Q: The target is interleukin-1, an inflammatory signalling protein, here from the marsupial order Diprotodontia; the sequence may be one domain of it. Target sequence: WSLILVFPALLTSVPCRDKSLENGKGNPIYLGVEGHKLCLCCEASGGQPILKLEEKDIMKLYHAPKAEKPFVFHVNTNGTTSTFQSAAYPGWFICSSTEKGKPVKMTKDVGKDNTAFYFDPKV
The binder is a 66-residue minibinder. Starting binder sequence: QKRRKRKLKLKFDASNFSEKTLKIMREYVEEFLKNNPEYFYDDDYDPEEAYEEMKENLKILDKLLQ

Computed backbone of the complex, before any changes:
């Protein structure tokens, strides 16, 4: 029995305003599901960073003076695509699965896994 | 409102999600199935595919929340 959700989501982002994260690794942001109190986060499970959704109000994150690092991703844009690096786990990136039924995950092997995403930030 | 947001297919292994998160995800899925929300009818996304995926999500979420 598979516990894999294929979750079509409308994602939105807000800046992370904690200046201690202005460290040259890309713009720090929070990522949430539009219209709901769900945010992407990266936390350890069994010694390995995993990507998960967690109940969290993205506007409370936005207004907080100090970052909650598991919810922060550094965005780097190269042309039309962007990468998303965990602030809590430097060197680990969000990657898409190239195989059906595999979850979206964190990876440190950016040369092997697809870490490039089309991302439409607000202008 | 002119602003566009990114619609993505996210694939999660939900085995380690909290009950609170799973309940909110089920609420989202139930709302989607009931309302067939027009924001997924953007030119970039297939609404029929999304609907079928949400039906499958509901089955999985119901089992996880038993």
């Amino acid at each position: 029995w598979s516990l894999i959700l294929v979750f079509p989501a409308l994602l939105t982002s807000v800046p992370c305003r904690d200046k201690s994260l202005e460290n040259g690794k890309g713009n720090p942001i929070y990522l949430g599901v539009e219209g709901h109190k769900l945010c992407l986060c990266c936390e350890a499970s069994g010694g390995q960073p995993i990507l998960k959704l967690e109940e969290k109000d993205i506007m409370k994150l936005y207004h907080a003076p100090k970052a909650e690092k598991p919810f922060v991703f550094h965005v780097n844009t190269n042309g039309t695509t962007s990468t998303f690096q965990s602030a809590a786990y430097p060197g680990w990136f969000i990657c898409s699965s190239t195989e059906k039924g595999k979850p979206v995950k964190m990876t440190k092997d950016v040369g092997k896994d697809n870490t490039a995403f089309y991302f439409d930030p607000k202008v | 409102q002119k602003r566009r947001k990114r619609k993505l297919k996210l694939k999660f292994d939900a085995s380690n999600f909290s009950e609170k998160t799973l309940k909110i995800m089920r609420e989202y899925v139930e709302e989607f199935l009931k309302n067939n929300p027009e924001y997924f009818y953007d030119d970039d996304y297939d609404p029929e595919e999304a609907y079928e995926e949400m039906k499958e999500n509901l089955k999985i979420l119901d089992k996880l929340l038993q």
How does it sit?

A: Everything here, structures and outcomes alike, is a computed prediction, not a laboratory measurement. In the model, the binder's first strand lies antiparallel to the target strand running from Leu3 to Leu11, and the two are joined by backbone hydrogen bonds. Two binder helices cover the same region: helix 1 reaches target residues such as Phe7, Leu38 and Glu55, while helix 2 sits over Leu3, Leu5 and Pro8. This starting design is the first incumbent. Each step mutates the incumbent, and a mutation is carried forward only if the result is predicted to bind better.

Q: Step one pairs arginine 6 to methionine, in the first strand, with phenylalanine 17 to tyrosine, in the loop before helix 1. Can I order that without worrying about losing binding?

A: Yes, binding is predicted to improve, and by a large margin, so both mutations carry forward. Arg6 lay on the target's Tyr118 and hydrogen-bonded to its backbone. Met6 keeps the backbone pairing with Leu11 and packs against Leu11, Leu31, Phe84, Phe117 and Phe119. An uncharged, flexible side chain probably suits that greasy group better. Residue 17 rests on target Lys52 before and after, and its share of the gain can't be separated.

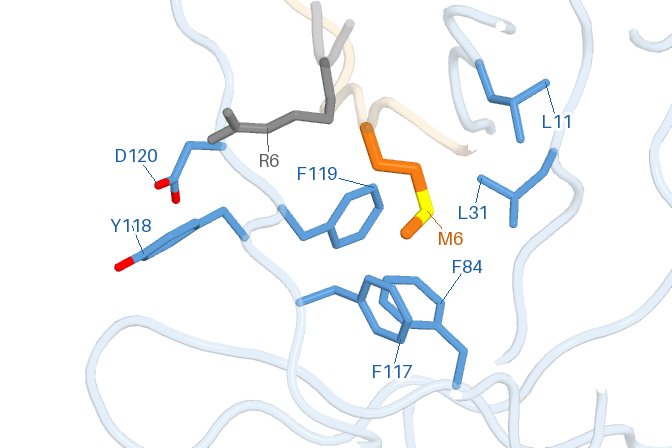
Arginine 6 to methionine, with the old side chain in gray, the new one in orange and target residues, including Leu11, Leu31, Phe84 and Phe117, in blue. Throughout, dashed lines are the polar contacts of just the one model drawn; the text counts only contacts that most of the models share.

Q: Next is lysine 63 to valine, near the end of helix 2. Is that variant a stronger binder than the incumbent?

A: No, it is predicted to be equivalent, so the incumbent stays. Lys63 rests on the target's Trp1, and Val63 makes no steady contact with the target. Losing that touch costs nothing visible, which suggests it contributed little.

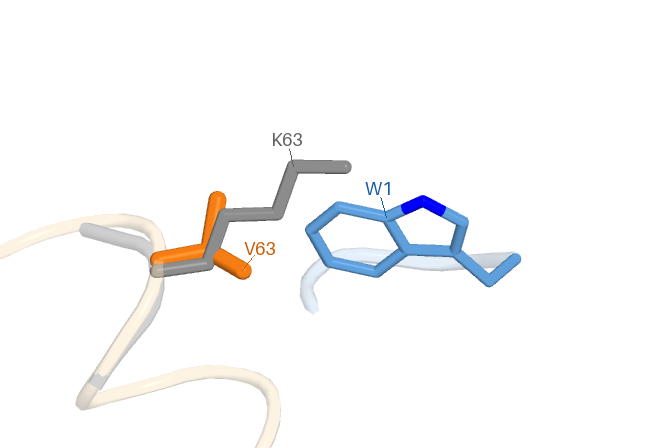
Lysine 63 to valine, beside target Trp1.

Q: Suppose someone swapped in lysine 20 to glycine, in helix 1, along with tyrosine 45 to phenylalanine, in the loop before helix 2. Would that be an upgrade for binding?

A: No, the prediction is more of a wash, and neither mutation is kept. Lys20 forms a salt bridge with target Glu55, which glycine, having no side chain, cannot do. Phe45 meanwhile picks up Pro8, which Tyr45 was not steadily touching. The two changes may offset each other, or neither may matter much; this pair alone can't say.

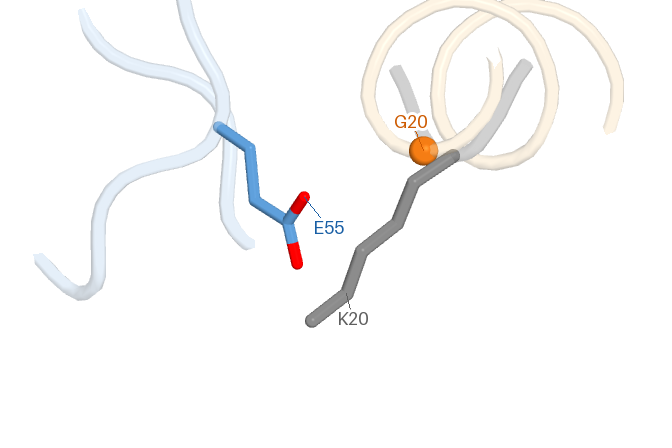
Lysine 20 to glycine, beside target Glu55.

Q: Claim: the variant with tyrosine 28 to aspartate, in helix 1, and alanine 50 to leucine, in helix 2, binds the target about as well as the incumbent. True or false?

A: False; the variant is predicted to bind far worse, and the incumbent stands. Tyr28 packs on target Phe7, Ala9, Val33 and His36, and its side chain hydrogen-bonds to the backbone of Leu10. Asp28 keeps Phe7 and His36, adding a hydrogen bond to His36, but loses the rest. A short, charged side chain is likely a poor substitute on this mostly greasy patch. Residue 50 touches Pro8 either way, though its part in the drop isn't isolated.

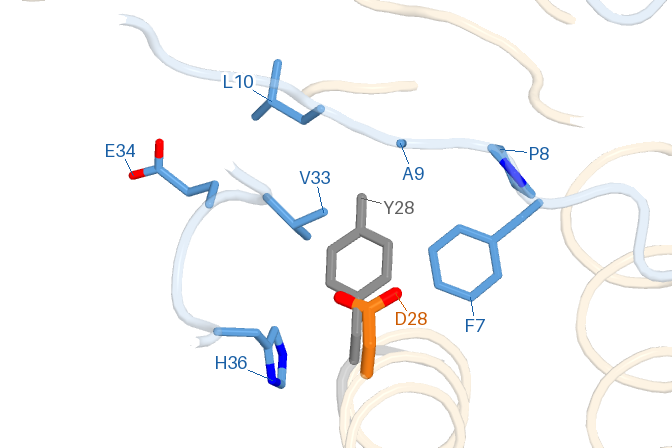
Tyrosine 28 to aspartate, near target Phe7, Ala9, Leu10, Val33 and His36.

Q: Back to position 20: is lysine 20 to arginine an upgrade over the incumbent for binding?

A: No, it's predicted to be a sideways move, so lysine remains. Arg20 packs on target Glu55 and forms the same salt bridge as Lys20. Both side chains are long and positively charged, which probably explains the tie.

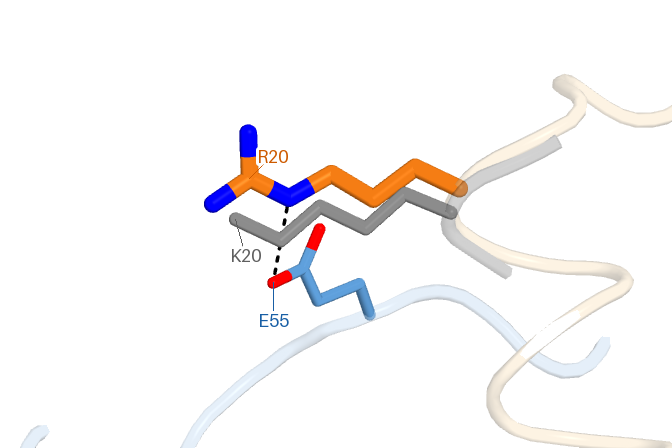
Lysine 20 to arginine, beside target Glu55.

Q: And tyrosine 45 to phenylalanine on its own: any binding penalty?

A: None is predicted, and no bonus either; the incumbent keeps Tyr45. As in the earlier pair, Phe45 settles on target Pro8, where Tyr45 had no steady contact. The extra touch seems to be worth little here.

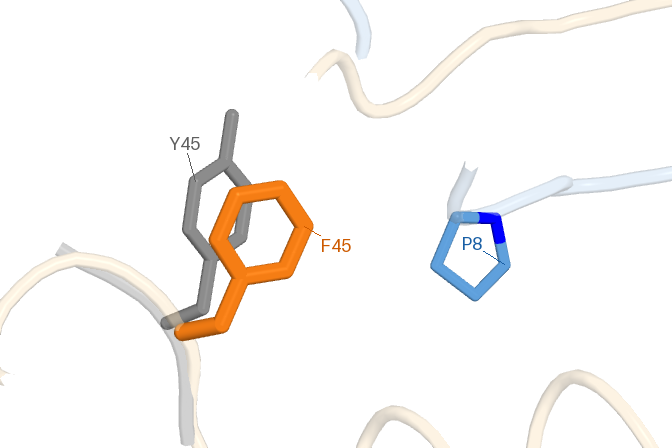
Tyrosine 45 to phenylalanine, near target Pro8.

Q: Can I order asparagine 16 to glutamate, in the loop before helix 1, with alanine 50 to lysine, in helix 2, without worrying about losing binding?

A: Yes, binding should hold steady by this prediction, though nothing is gained and the incumbent stays. Residue 16 only grazes target Lys52 in either form. Ala50 packs on Pro8 and Lys50 has no steady contact, so that small touch seems dispensable, unless the other mutation compensates.

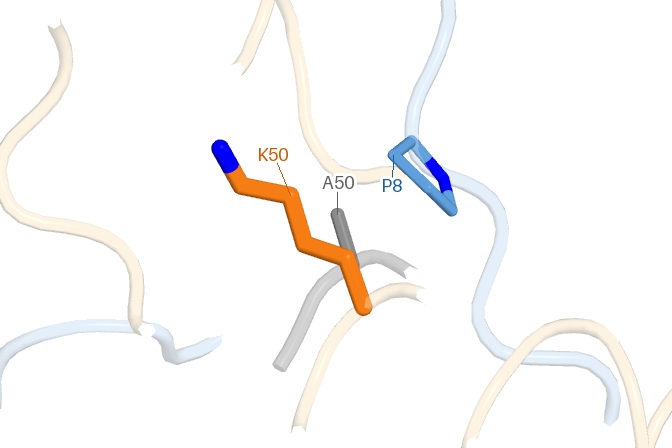
Alanine 50 to lysine, near target Pro8.

Q: Now methionine 25 to glutamate, in helix 1, plus isoleucine 60 to valine, in helix 2. Is that variant a stronger binder than the incumbent?

A: No, it is predicted to be much weaker, and both mutations are dropped. Met25 packs on target Phe7, and Ile60 on Leu3 and Leu5. The variant's placement on the target is too uncertain for its new contacts to be read. A negative charge facing Phe7 is a plausible problem, but the pair was not split.

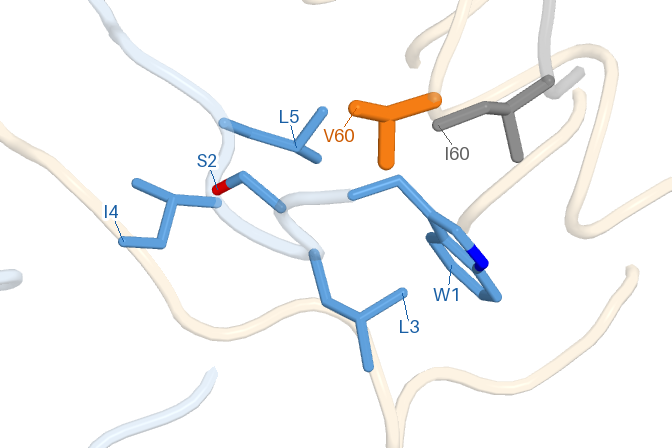
Isoleucine 60 to valine, near target Leu3 and Leu5.

Q: Suppose someone swapped in methionine 6 to arginine, restoring the original residue, and aspartate 13 to glycine, at the end of the same strand. Would that be an upgrade for binding?

A: No, a large downgrade is predicted, and the incumbent keeps Met6 and Asp13. Arg6 retains the backbone pairing with Leu11 and regains a side-chain hydrogen bond to the backbone of Tyr118, but it no longer packs on Leu11, Leu31 or Phe84. That fits step one, where leaving arginine went with a gain. Yet Asp13 also gives up its packing on target Ile4, so the blame may be shared.

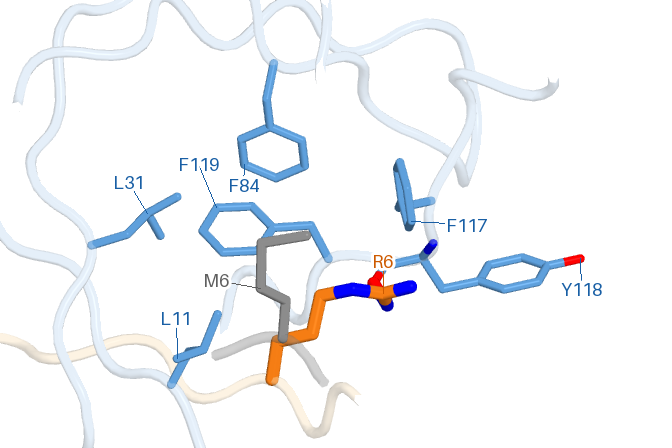
Methionine 6 to arginine, near target Leu11, Leu31, Phe84, Phe117 and Tyr118.

Q: Claim: the variant with lysine 5 to phenylalanine, in the first strand, and threonine 21 to arginine, in helix 1, binds about as well as the incumbent. True or false?

A: False; it is predicted to bind far worse, so neither is kept. The contacts don't explain this well. Phe5 touches more of the target than Lys5 did, adding Leu10, Asp120, Pro121 and Lys122 to Thr12, though it loses a salt bridge with Glu34. Arg21 even gains a salt bridge with Glu54. Whatever costs so much, the new contacts don't make up for it.

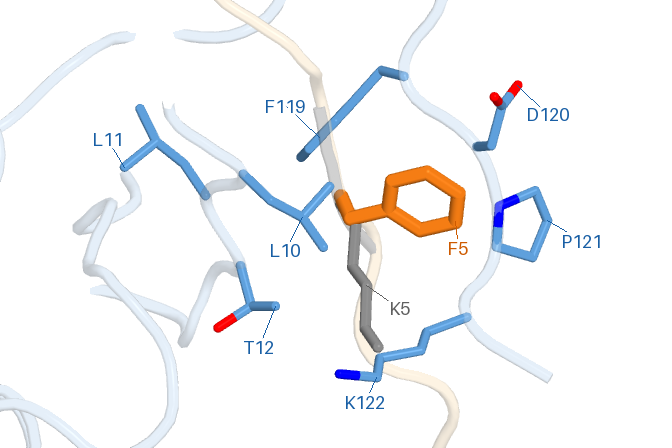
Lysine 5 to phenylalanine, near target Leu10, Thr12, Asp120, Pro121 and Lys122.

Q: Is lysine 11 to arginine, in the first strand, with tyrosine 28 to methionine, in helix 1, an upgrade over the incumbent for binding?

A: No, it's a sideways move in the predictions, and the incumbent stays. Residue 11 packs on target Ile4 and Pro103 in both forms. Met28 covers the same Phe7, Ala9, Val33 and His36 as Tyr28, losing only the hydrogen bond to the backbone of Leu10. Keeping that packing may matter more than the hydrogen bond.

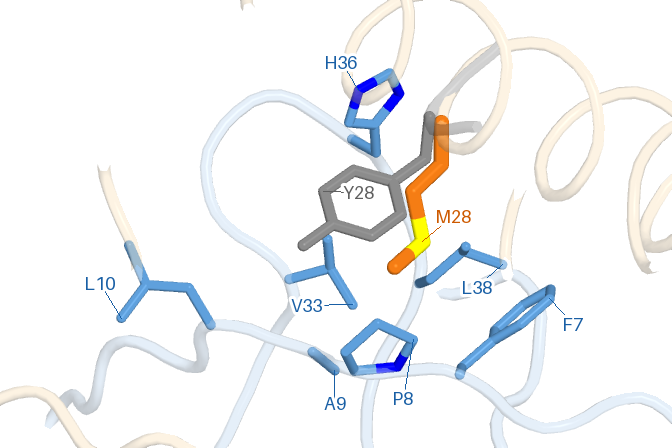
Tyrosine 28 to methionine, near target Phe7, Ala9, Val33 and His36.

Q: Any binding penalty from phenylalanine 12 to leucine, in the first strand?

A: None; it's a predicted bonus, a plain one, and Leu12 joins the incumbent. Both residues pair with the backbone of target Leu5 and pack on Phe7, Lys52 and Leu53. Leu12 also packs on Leu5 itself. The smaller greasy side chain probably fits this spot better, and since the mutation was made alone, the gain belongs to it.

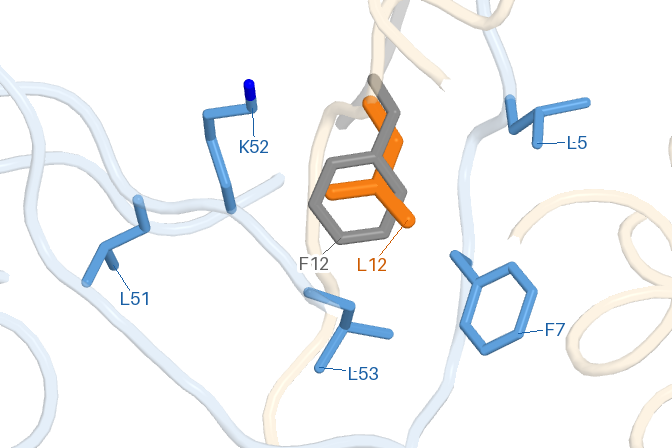
Phenylalanine 12 to leucine, near target Leu5, Phe7, Lys52 and Leu53.

Q: Can I order arginine 3 to methionine, in the loop at the start of the binder, with leucine 12 to lysine without worrying about losing binding?

A: No, binding likely drops, and the predicted loss is large; Arg3 and Leu12 stay. Lys12 keeps the backbone pairing and hydrogen-bonds to the backbone of target Leu51, but its packing on Leu5, Phe7, Lys52 and Leu53 is gone. A charged side chain probably sits badly there. Residue 3 merely shifts from Val14 to Thr12, though its effect isn't separated.

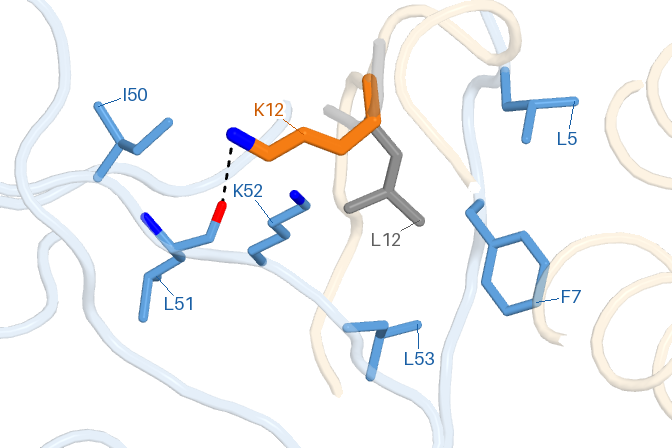
Leucine 12 to lysine, near target Leu5, Phe7, Leu51, Lys52 and Leu53.

Q: Is the variant with lysine 7 to tyrosine, in the first strand, and isoleucine 24 to alanine, in helix 1, a stronger binder than the incumbent?

A: Yes, it is predicted to be plainly stronger, and both mutations carry forward. Lys7 barely met target Ala9 and Leu10, whereas Tyr7 packs on Pro8 and Leu10. Ala24 still reaches Leu38 but gives up Glu55. The aromatic ring's added packing may help, but the pair can't show which mutation earns the gain.

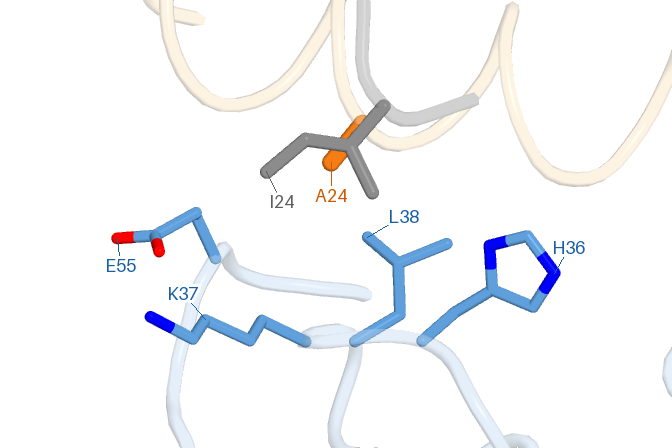
Isoleucine 24 to alanine, near target Leu38 and Glu55.

Q: Suppose someone swapped in phenylalanine 32 to tryptophan, in helix 1, and tyrosine 41 to alanine, in the loop that follows. Would that be an upgrade for binding?

A: No, a plain downgrade is predicted, so the incumbent stays. Phe32 packs on target Leu10 and Tyr41 on Pro121; neither replacement makes a steady contact. Losing both aromatic touches probably contributes, in proportions that stay unknown.

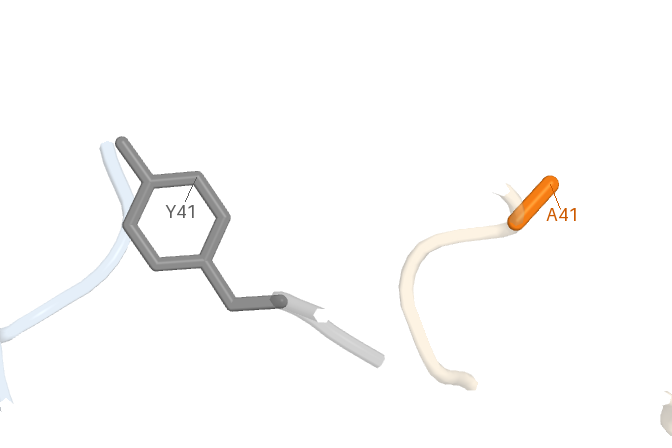
Tyrosine 41 to alanine, with the old binder laid onto the new pose and no target residue close enough to be drawn.

Q: Claim: the lysine 20 to glutamate variant and the incumbent bind the target about equally. True or false?

A: True, about equally by prediction, and the incumbent keeps Lys20. Glu20 has the same charge as target Glu55, so the salt bridge disappears and only a faint touch is left. That this costs nothing visible suggests the salt bridge adds little.

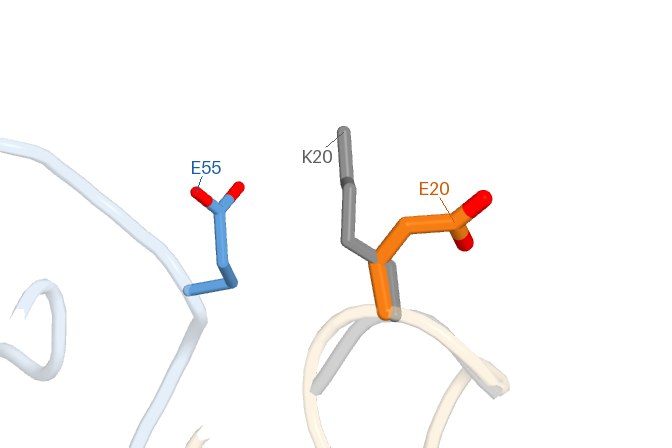
Lysine 20 to glutamate, beside target Glu55.

Q: Is leucine 61 to asparagine, in helix 2, an upgrade over the incumbent for binding?

A: No, it's predicted to be a large downgrade, and Leu61 stays. Its direct contacts explain little: leucine only grazes target Leu5, and asparagine grazes Leu3 and Leu5. Elsewhere, Tyr17 and Thr21 lose their hold on Glu54. Leu61 may matter mainly within the binder's own fold, but the contacts can't confirm that.

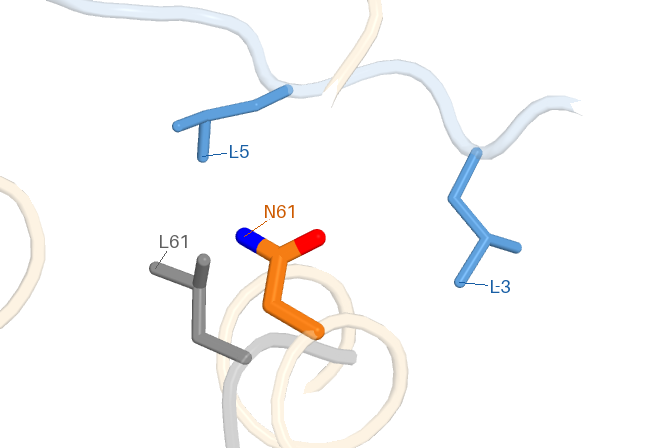
Leucine 61 to asparagine, with the old binder laid onto the new pose, near target Leu3 and Leu5.

Q: Any binding penalty from leucine 10 to serine, mid-strand, together with glutamate 53 to tyrosine, in helix 2?

A: Yes, a large predicted penalty, and both are rejected. Leu10 packs on target Ala9, Leu40, Leu51 and Leu53. Ser10 keeps only the backbone pairing with Phe7, likely because it is too small and polar to fill that greasy space. Tyr53 holds Val6 and adds Pro8, which doesn't rescue the pair.

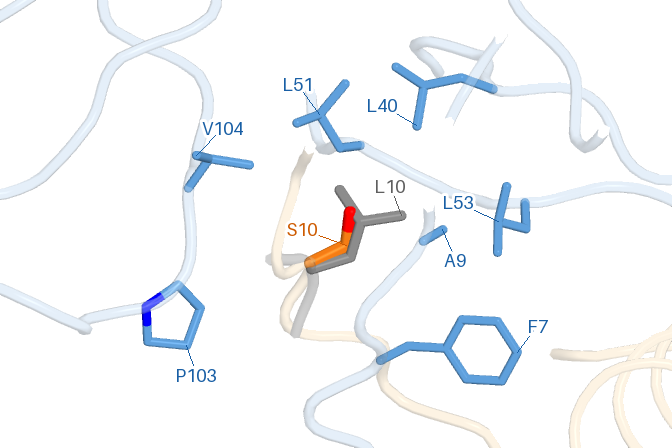
Leucine 10 to serine, near target Phe7, Ala9, Leu40, Leu51 and Leu53.

Q: Can I order arginine 4 to aspartate, in the opening loop, with lysine 9 to phenylalanine, in the first strand, without worrying about losing binding?

A: No, binding likely drops, a plain loss by prediction, and the incumbent stands. Arg4 pairs with the backbone of target Ser13, and its side chain packs on Phe119 and hydrogen-bonds to that residue's backbone. Asp4, shorter and oppositely charged, barely touches anything. Phe9 keeps the backbone pairing with Val104 but trades Val6, Gly101 and Pro103 for Pro8. Either change could be at fault.

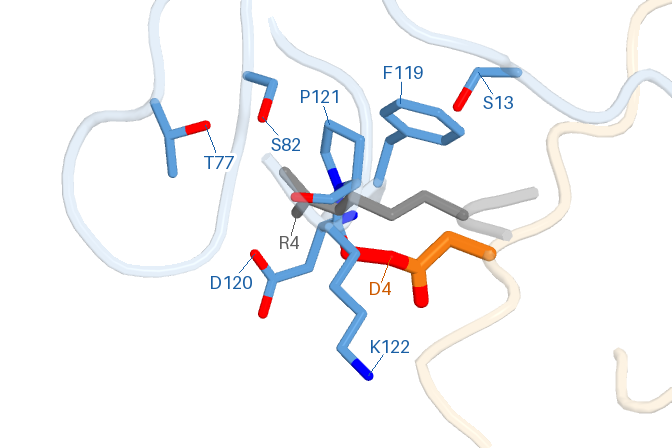
Arginine 4 to aspartate, near target Ser13, Phe119, Asp120 and Lys122.

Q: That was the last step. Which design is the overall best?

A: The one from the lysine 7 to tyrosine and isoleucine 24 to alanine step. It differs from the start by Met6, Tyr7, Leu12, Tyr17 and Ala24, and is predicted to bind far better than the starting design. Final binder sequence: QKRRKMYLKLKLDASNYSEKTLKAMREYVEEFLKNNPEYFYDDDYDPEEAYEEMKENLKILDKLLQ

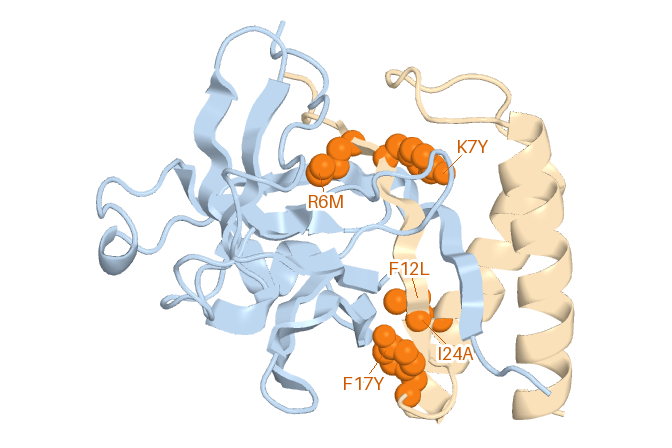
The whole final complex, with the target in pale blue, the binder in pale orange and the side chains that differ from the start as orange spheres.

Q: So what does this target want from a binder?

A: The predictions favor a strand that pairs with target residues 3 to 13 and points greasy side chains at the target's core-like patches. Leucine at 12 has the clearest support, beating phenylalanine on its own. Methionine at 6 and leucine at 10 look similarly important, though the evidence comes from paired mutations. Lysine at 12, arginine at 6 and serine at 10 all went with large predicted losses.

On helix 1, position 28 wants a side chain broad enough to cover Phe7, Ala9, Val33 and His36: tyrosine and methionine both serve, while aspartate came with a large loss. Met25 is best left greasy, with the same caution about pairing. On helix 2, keep Leu61, whose loss alone is costly for reasons the contacts don't show.

Polar residues still have a place at the edges, where Arg4 and Lys9 reach target backbone; replacing them together hurts. Position 20 is forgiving: arginine and glutamate each changed nothing noticeable, so its salt bridge with Glu55 is no priority. Positions 45 and 63 also tolerate change. Above all, avoid putting charge or small polar groups into the greasy patches, and don't assume more contacts mean better binding, as phenylalanine 5 with arginine 21 shows.